Target, a head decoration protein from Lactobacillales: MSEMRTFGATTQILAFVEPQVSVSVIVAAGDVQANAQGHKIIPAGTPVGGADNVLEEDGSKQVAVATDATARGVLLHDVDVTSGQGNGTMLIFGFVNLNRIPNVTIPDAVKTALDGKVTFLARN

Starting design, a 65-residue minibinder: SDSDELKKALKKLKRQIKRLKRRMKDGYNTNRSVQRYYRRIYRQLKRAYRILKRLLEEEDDDDDQ

Modelled complex:
Amino acid sequence: MSEMRTFGATTQILAFVEPQVSVSVIVAAGDVQANAQGHKIIPAGTPVGGADNVLEEDGSKQVAVATDATARGVLLHDVDVTSGQGNGTMLIFGFVNLNRIPNVTIPDAVKTALDGKVTFLARN
Amino acid sequence: SDSDELKKALKKLKRQIKRLKRRMKDGYNTNRSVQRYYRRIYRQLKRAYRILKRLLEEEDDDDDQ
Repeated sequence: MSEMRTFGATTQILAFVEPQVSVSVIVAAGDVQANAQGHKIIPAGTPVGGADNVLEEDGSKQVAVATDATARGVLLHDVDVTSGQGNGTMLIFGFVNLNRIPNVTIPDAVKTALDGKVTFLARN
Repeated sequence: SDSDELKKALKKLKRQIKRLKRRMKDGYNTNRSVQRYYRRIYRQLKRAYRILKRLLEEEDDDDDQ
């Protein structure tokens, strides 16, 4: 159980471990529904974004789930947002294996917004 | 193909680095914390560029003449 935290999720979603560039972010809960245990979890691979200056200093900027051109990256690991927000790591450049995020849908608008920054590949 | 996606990413990464360097030079923000953050991202993107070039060289080795 304890081994399933950040390590597994980060390694699991990337098609290439390197190169990658990521930043710390605060992730808003938005409309996420609580699971059977009462936790609100935004899964690894979920696109996130917001205002144009979301990449400003120290990673204290808030992002939210993005399904359109406001996407600026994707989460490297699951984020618990039960309290209304949670600490996350947003991939801003790198290669994601779509076969490792079967529970996440990447809309075409997001793929376009992230084109050449975050690349979505299907890998074994 | 993966090679095509990697080449596209390399080209766009180079553009992203150039844009960030210009923003840093133009004094986008004089706050030291923001300047330090941009410098950190700039270095990480440049490192990513070097790694991606090497990855493309490894993918191209099989058909090199």

The binder lays two helices across a hydrophobic patch formed by the target's Val21, Phe93 and Phe95. Charged target residues line the rim: Glu18, Asp115, Arg123 and an acidic stretch from Glu56 to Asp58. All structures and binding effects described here are computed predictions, not measurements. Each variant is built on, and compared with, the best design so far, called the template.

The first variant changes glutamine 44 to methionine, leucine 45 to glutamine and leucine 55 to glutamate, all on the second helix. The first two rest on target Val21, while the third grazes Phe16, Glu18 and Pro19. The combination is a large predicted loss for binding, with no reliable bound structure. Trading two leucines for polar side chains may cost hydrophobic contact, though neither change is tested alone.

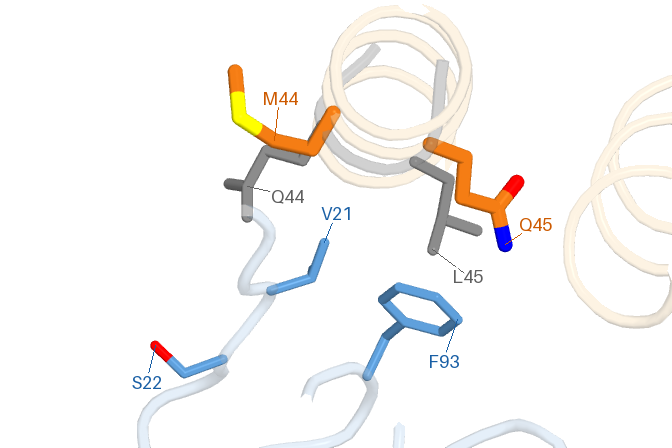
Glutamine 44 to methionine and leucine 45 to glutamine, overlaid on the template's pose near target Val21 and Phe93, with old side chains gray, new ones orange and target residues blue. These views use one predicted model apiece and draw its polar contacts as dashes; only those that persist from model to model count as bonds in the text.

Next, glutamine 44 to methionine is paired with leucine 52 to phenylalanine. The binder's Leu52 sits against target Phe93 and Phe95. Edited this way, the binder is expected to bind much less strongly, and it finds no convincing placement. A rigid ring may not fit the space that leucine fills.

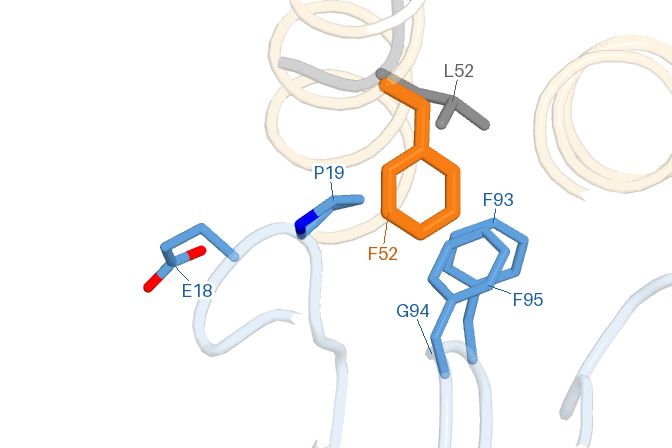
Leucine 52 to phenylalanine, overlaid on the template's pose beside target Pro19, Phe93 and Phe95.

Aspartate 2 to glutamate lengthens a first-helix residue that forms a salt bridge with target Arg123, and leucine 45 to phenylalanine enlarges one lying on target Val21. Together they make predicted binding stronger, and this variant becomes the template. Glu2 keeps the bridge and adds contact with target Leu121, while Phe45 covers target Ile92 as well as Val21. Extra reach plausibly helps at either position.

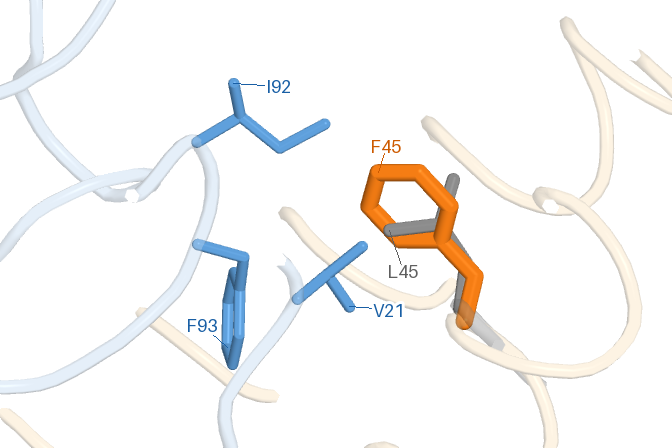
Leucine 45 to phenylalanine, with target Val21, Ile92 and Phe93.

The binder's Tyr38 leans on target Leu55 and hydrogen bonds to its backbone, and its Gln44 still meets Val21. Introduced into the template, tyrosine 38 to phenylalanine and glutamine 44 to arginine produce no net change in computed binding, so neither is kept. Phe38 retains the packing but loses the hydrogen bond, while Arg44 stays on Val21 and gains a bond to the backbone of target Ser22. The two effects may cancel, or both may be small.

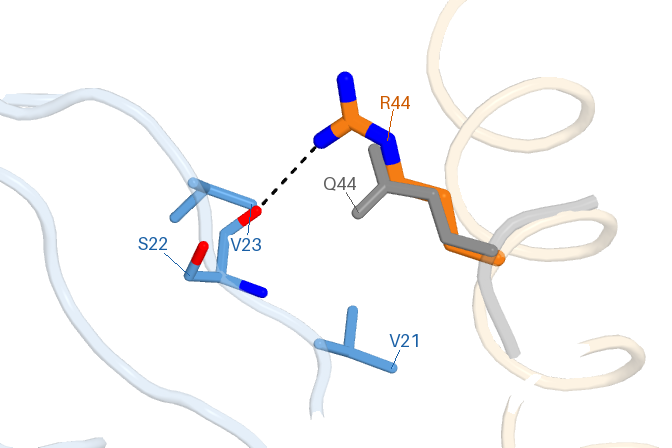
Glutamine 44 to arginine, with target Val21, Ser22 and Val23.

Another variant revisits those positions with tyrosine 38 to arginine and glutamine 44 to methionine, adding arginine 19 to glutamate at a site with no consistent contact. This is likely an improvement, and all three are carried forward. Arg38 exchanges the contacts with target Leu55 for a salt bridge to Glu56, Met44 lies on Val21, and Glu19 remains free. Positive charge by the acidic stretch and a nonpolar chain on valine are both plausible contributors. Methionine 44 is evidently tolerated, which shifts suspicion for the first two results onto its companions.

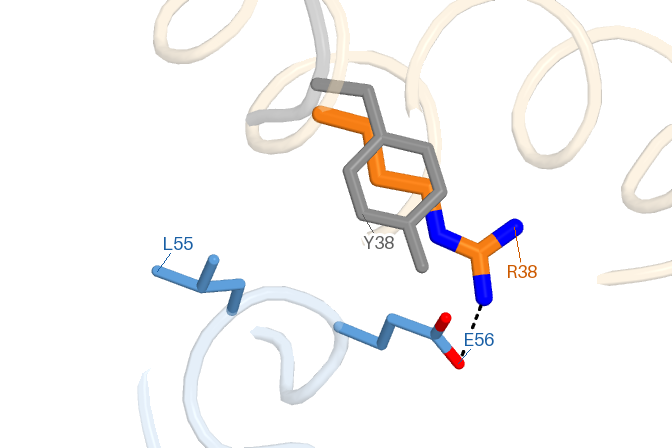
Tyrosine 38 to arginine, with target Leu55 and Glu56.

Alanine 9 to tryptophan and alanine 48 to valine alter one residue on each helix. Both alanines face target Phe93, and Ala9 also touches Phe95. This variant's predicted binding falls far below the template's, and no dependable pose emerges. The small methyl groups probably let the helices sit close to the target's rings.

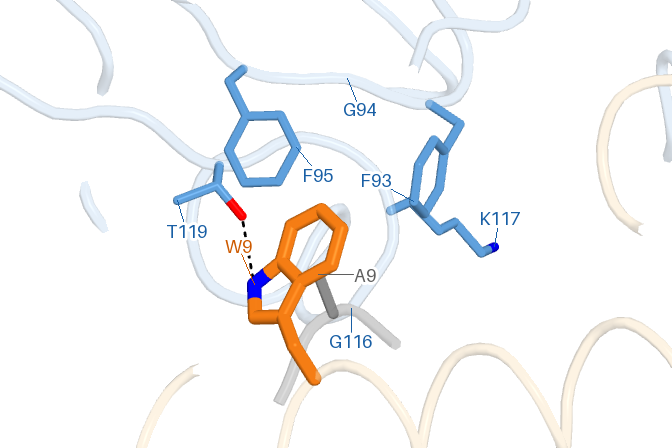
Alanine 9 to tryptophan, with target Phe93, Phe95, Gly116 and Thr119.

Alanine 9 to isoleucine comes with lysine 12 to arginine, where the lysine pairs with target Asp115 and rests on Gly116. The result is a predicted loss for binding. Ile9 still meets both phenylalanines, and Arg12 keeps the salt bridge and adds a hydrogen bond to the Asp115 backbone. However, the binder's Glu2 loses target Leu121 and Arg123, and its Glu5 loses Thr119. Added bulk may be lifting the start of the helix away.

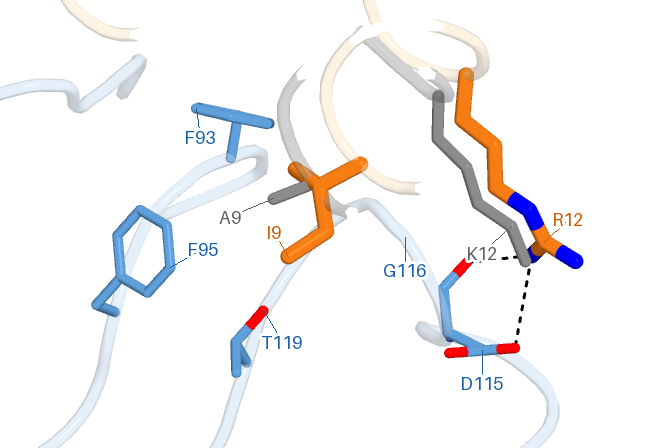
Alanine 9 to isoleucine and lysine 12 to arginine, with target Phe93, Phe95 and Asp115.

The next variant combines leucine 6 to phenylalanine, leucine 13 to methionine, methionine 44 to leucine and leucine 52 to aspartate. On the target, these positions cover Phe16 and Phe95, Phe93, Val21, and Pro19 and Phe95, respectively. With these mutations the binder is predicted to bind far less strongly, and its placement becomes uncertain. Aspartate is the leading suspect, since burying a charge against nonpolar rings is costly.

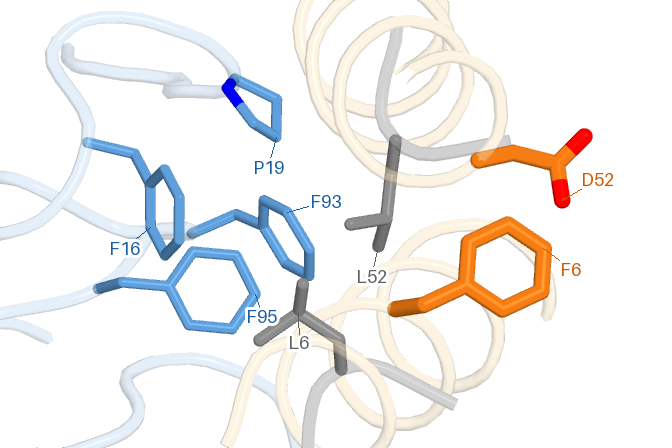
Leucine 52 to aspartate and leucine 6 to phenylalanine, overlaid on the template's pose near target Phe16, Pro19 and Phe95.

Alanine 9 to asparagine changes the residue over target Phe93 and Phe95 again, while leucine 55 to isoleucine changes one that skims the target's Phe16 to Pro19 loop. They make modelled binding much weaker. Asn9 keeps both rings, reaches target Gly116 and hydrogen bonds to Thr119, and Ile55 brushes only Pro19. Yet the binder's Glu2 and Glu5 both lose target Leu121. As with isoleucine, a larger residue 9 may gain local contacts while unseating the helix.

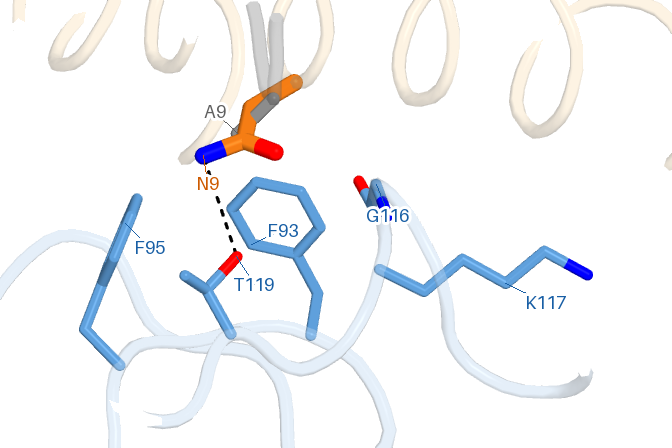
Alanine 9 to asparagine, with target Phe93, Phe95, Gly116 and Thr119.

Then come glutamate 5 to threonine, alanine 48 to lysine and leucine 52 to phenylalanine. Glu5 lies along target Thr119 and Leu121, and the other two sit on the central patch. In the template, they produce a large loss in predicted binding, leaving no trustworthy model of the complex. Crowding at 48 or 52 is a reasonable explanation, made worse by the lysine's charge.

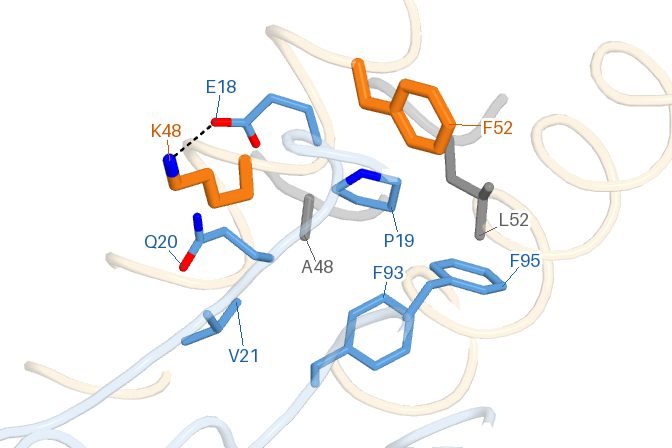
Alanine 48 to lysine and leucine 52 to phenylalanine, with target Pro19, Val21, Phe93 and Phe95.

Glutamate 2 to lysine reverses the charge facing target Arg123. It is joined by lysine 12 to arginine beside Asp115, serine 33 to asparagine at a position without a stable partner, and valine 34 to leucine against Glu56. The set is likely a setback for binding. Lys2 now puts positive charge near Arg123, Arg12 preserves the lysine's contacts, Asn33 stays free and Leu34 extends to target Glu57. Repulsion could contribute, but both variants carrying Arg12 have now lost ground, so the cause is unsettled.

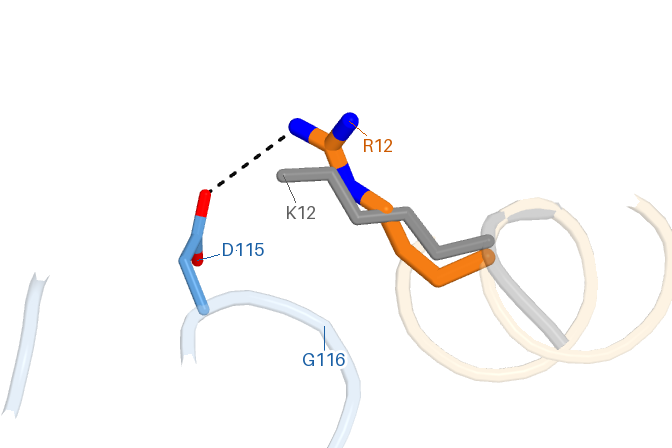
Lysine 12 to arginine, with target Asp115 and Gly116.

Glutamate 2 to aspartate restores the original partner for target Arg123, alongside leucine 13 to glutamate on Phe93 and arginine 38 to histidine opposite Glu56. In the prediction, this variant underperforms the template by a wide margin. Asp2 keeps its salt bridge but loses target Phe16 and Leu121, and His38 swaps its bridge for a hydrogen bond to the target's Leu55 backbone. Glu13 remains against Phe93, where stripping water from a carboxylate may be the greatest cost.

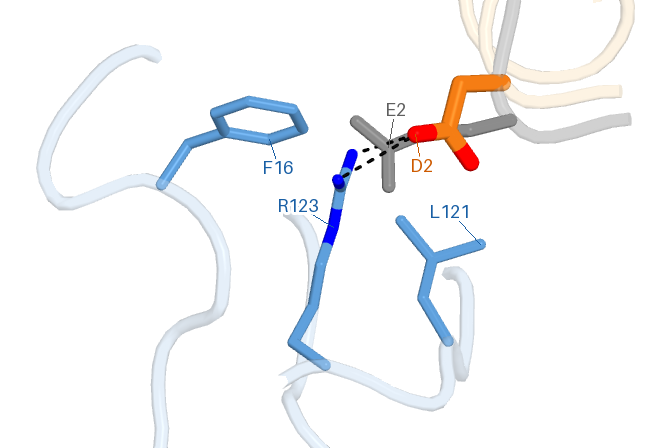
Glutamate 2 to aspartate, with target Phe16, Leu121 and Arg123.

Arginine 40 to glutamine affects a residue with no lasting target contact, and leucine 52 to lysine affects the one between target Pro19 and Phe95. The pair is a large predicted loss for binding, with no well-defined pose. Because only position 52 is in steady contact, this points fairly directly to its need for a nonpolar side chain.

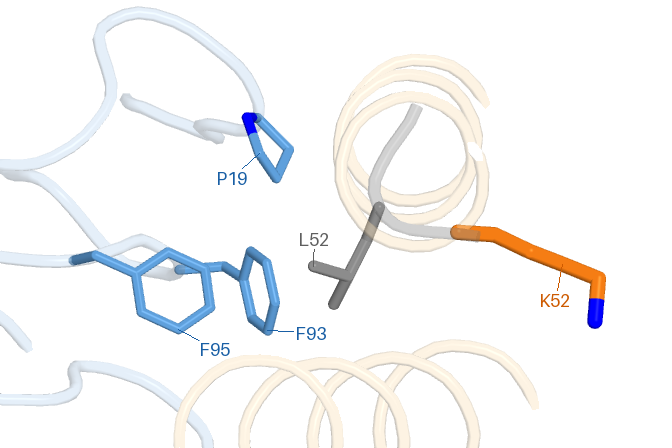
Leucine 52 to lysine, overlaid on the template's pose beside target Pro19, Phe93 and Phe95.

Leucine 52 to lysine also appears with leucine 6 to valine, leucine 13 to isoleucine and arginine 47 to glutamate. The leucines cover the target's aromatic residues, and Arg47 pairs with its Glu18. So edited, the binder is expected to bind much more weakly, again without settling into a clear position. Lys52 could account for that alone, though an acid facing Glu18 is unlikely to help.

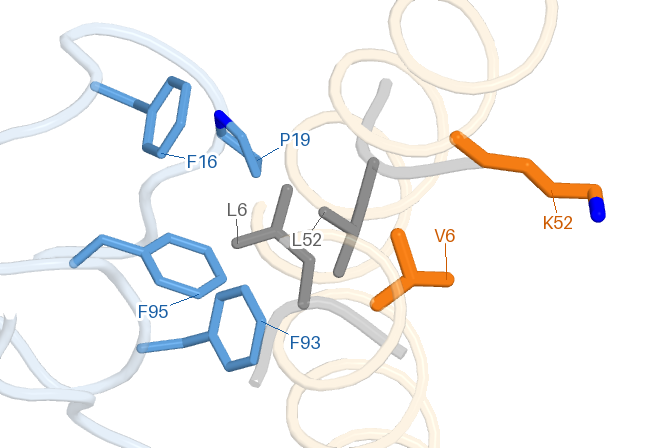
Leucine 52 to lysine and leucine 6 to valine, overlaid on the template's pose near target Phe16, Pro19 and Phe95.

Lysine 12 to leucine and arginine 47 to lysine alter the partners of target Asp115 and Glu18. With them come methionine 44 to isoleucine, on Val21, and isoleucine 51 to threonine, on Glu18 and Pro19. These make predicted binding weaker. Ile44 and Thr51 hold their contacts, but Leu12 touches only Gly116, Lys47 has no regular partner, and the binder's Glu5 ends up near the like-charged Asp115. Losing two salt bridges at once is a plausible cause.

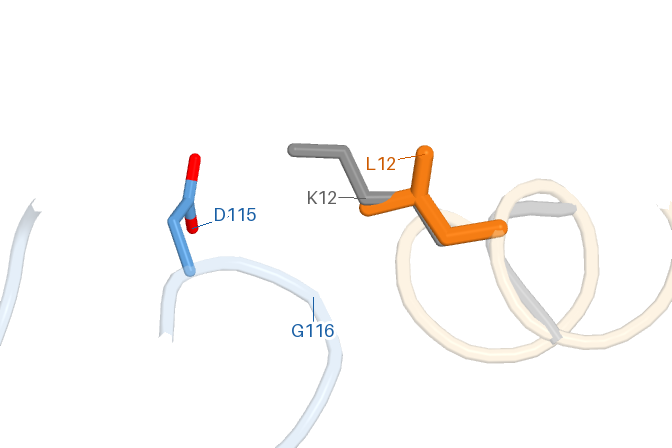
Lysine 12 to leucine, with target Asp115 and Gly116.

Lysine 12 to leucine returns with tyrosine 37 to tryptophan, phenylalanine 45 to tyrosine and leucine 52 to valine. The last three positions contact target Leu55, Val21 and Ile92, and Pro19 and Phe95, respectively. Introduced into the template, they cause a large drop in computed binding. Trp37 spreads over target Val23 and Glu57 to Gly59, Tyr45 keeps its partners, and Leu12 meets Gly116 and Lys117. But Val52 no longer reaches Phe95, and the first helix loses contacts with target Phe16 and Leu121. Gains at the rim seem not to offset a looser core.

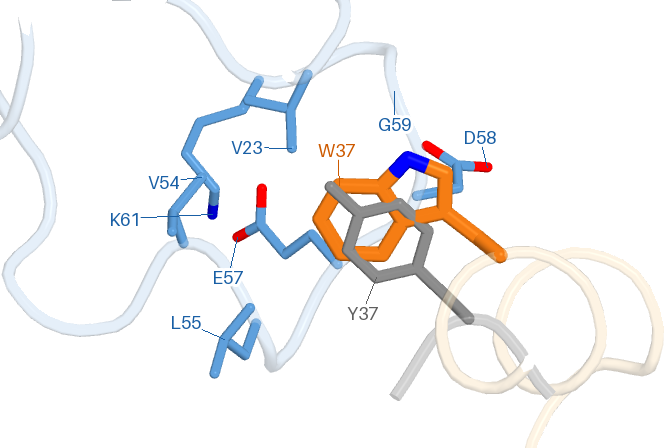
Tyrosine 37 to tryptophan, with target Val23, Leu55, Glu57, Asp58 and Gly59.

The next set is leucine 6 to methionine, lysine 12 to glutamine, valine 34 to isoleucine and isoleucine 41 to leucine. Leu6 covers target Phe16 and Phe95, Lys12 bridges to Asp115, Val34 meets Glu56, and Ile41 just reaches Val23. This is likely an improvement for binding, and it becomes the template. Met6 keeps Phe95, Gln12 lies along Gly116 and Lys117, and Ile34 makes only glancing contact. Leu41 and the binder's Glu19 now pack against target Leu55, although Tyr37 leaves it. That rearrangement may help, but no mutation can be singled out. The salt bridge from position 12 appears dispensable.

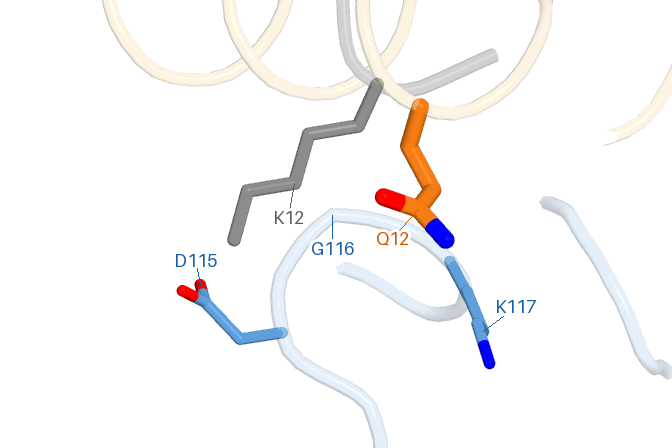
Lysine 12 to glutamine, with target Asp115, Gly116 and Lys117.

Glutamate 2 to lysine is now combined with glutamine 16 to lysine, tyrosine 37 to arginine and leucine 55 to alanine. Glu2 pairs with target Arg123, Gln16 rests on Lys117, Tyr37 spans Val23 and Glu57 to Gly59, and Leu55 grazes Glu18 and Pro19. This variant's predicted binding parallels the template's, and it is not kept. Lys2 only brushes target Phe16, Lys16 and Ala55 lose contact, and Arg37 hydrogen bonds to the Glu56 backbone while nearing the like-charged Lys61. Packing around target Leu55 also thins. The contacts do not explain why so many losses cost so little.

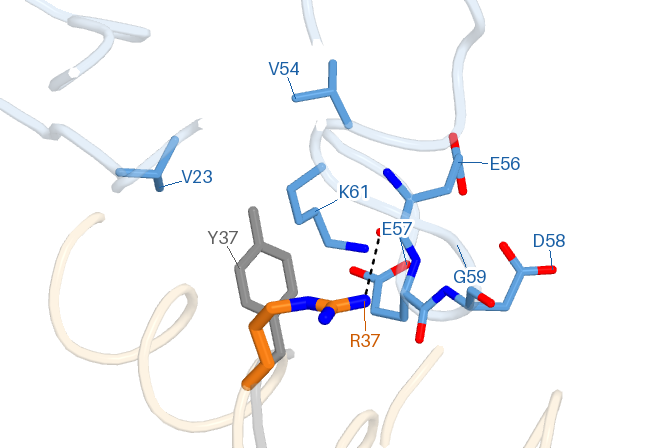
Tyrosine 37 to arginine, with target Val23, Glu56, Asp58 and Lys61.

Methionine 24 to isoleucine and glutamate 58 to lysine change two binder residues that have no persistent contact with the target. They are predicted to be binding-neutral, and the template stands. Neither new side chain finds a partner, as expected away from the interface, though a few contacts shift elsewhere.

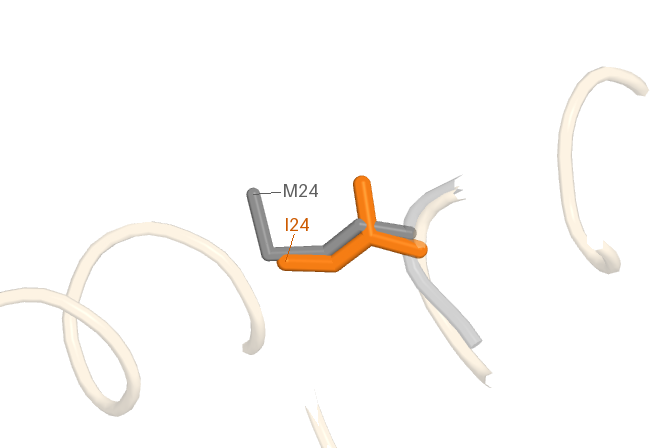
Methionine 24 to isoleucine, with no target residue near enough to draw.

The best design overall is predicted to bind far better than the start, with a confidently modelled interface. Its new residues are Glu2, Met6, Gln12, Glu19, Ile34, Arg38, Leu41, Met44 and Phe45.

Final sequence: SESDEMKKALKQLKRQIKELKRRMKDGYNTNRSIQRYRRRLYRMFKRAYRILKRLLEEEDDDDDQ

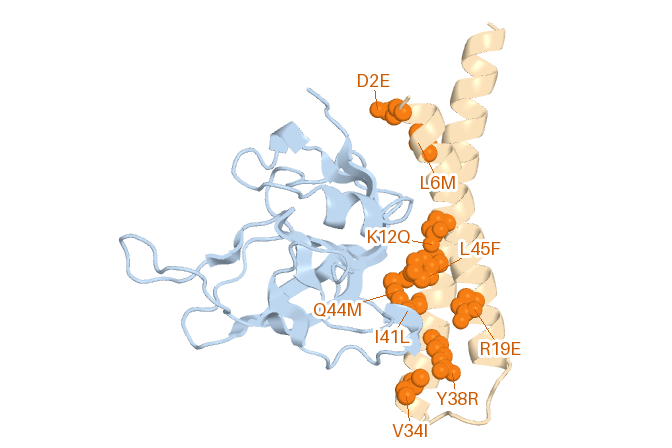
The final complex, with the target pale blue, the binder pale orange and side chains that differ from the start as orange spheres.

The predictions favor a close, nonpolar fit over the target's Phe93 and Phe95. That means alanine at binder positions 9 and 48, leucine at 13 and 52, and leucine or methionine at 6. Every variant that changes 9, 48 or 52 fares worse, although always in company with other mutations. There is more room around target Val21, Ile92 and Leu55, where the best design uses Leu41, Met44 and Phe45, with Ile51 nearby on Pro19.

At the rim, the predictions lean toward complementary charges but are more forgiving. The final binder pairs Glu2 with target Arg123, Lys8 with Asp115 and Arg47 with Glu18. Its Arg23, rather than Arg38, now bridges to Glu56, while Tyr37 covers the adjoining loop and neutral glutamine serves at 12. What the predictions most consistently disfavor is charge on the hydrophobic patch, extra bulk at the two alanines, and a different size at 52, even when contacts are gained elsewhere.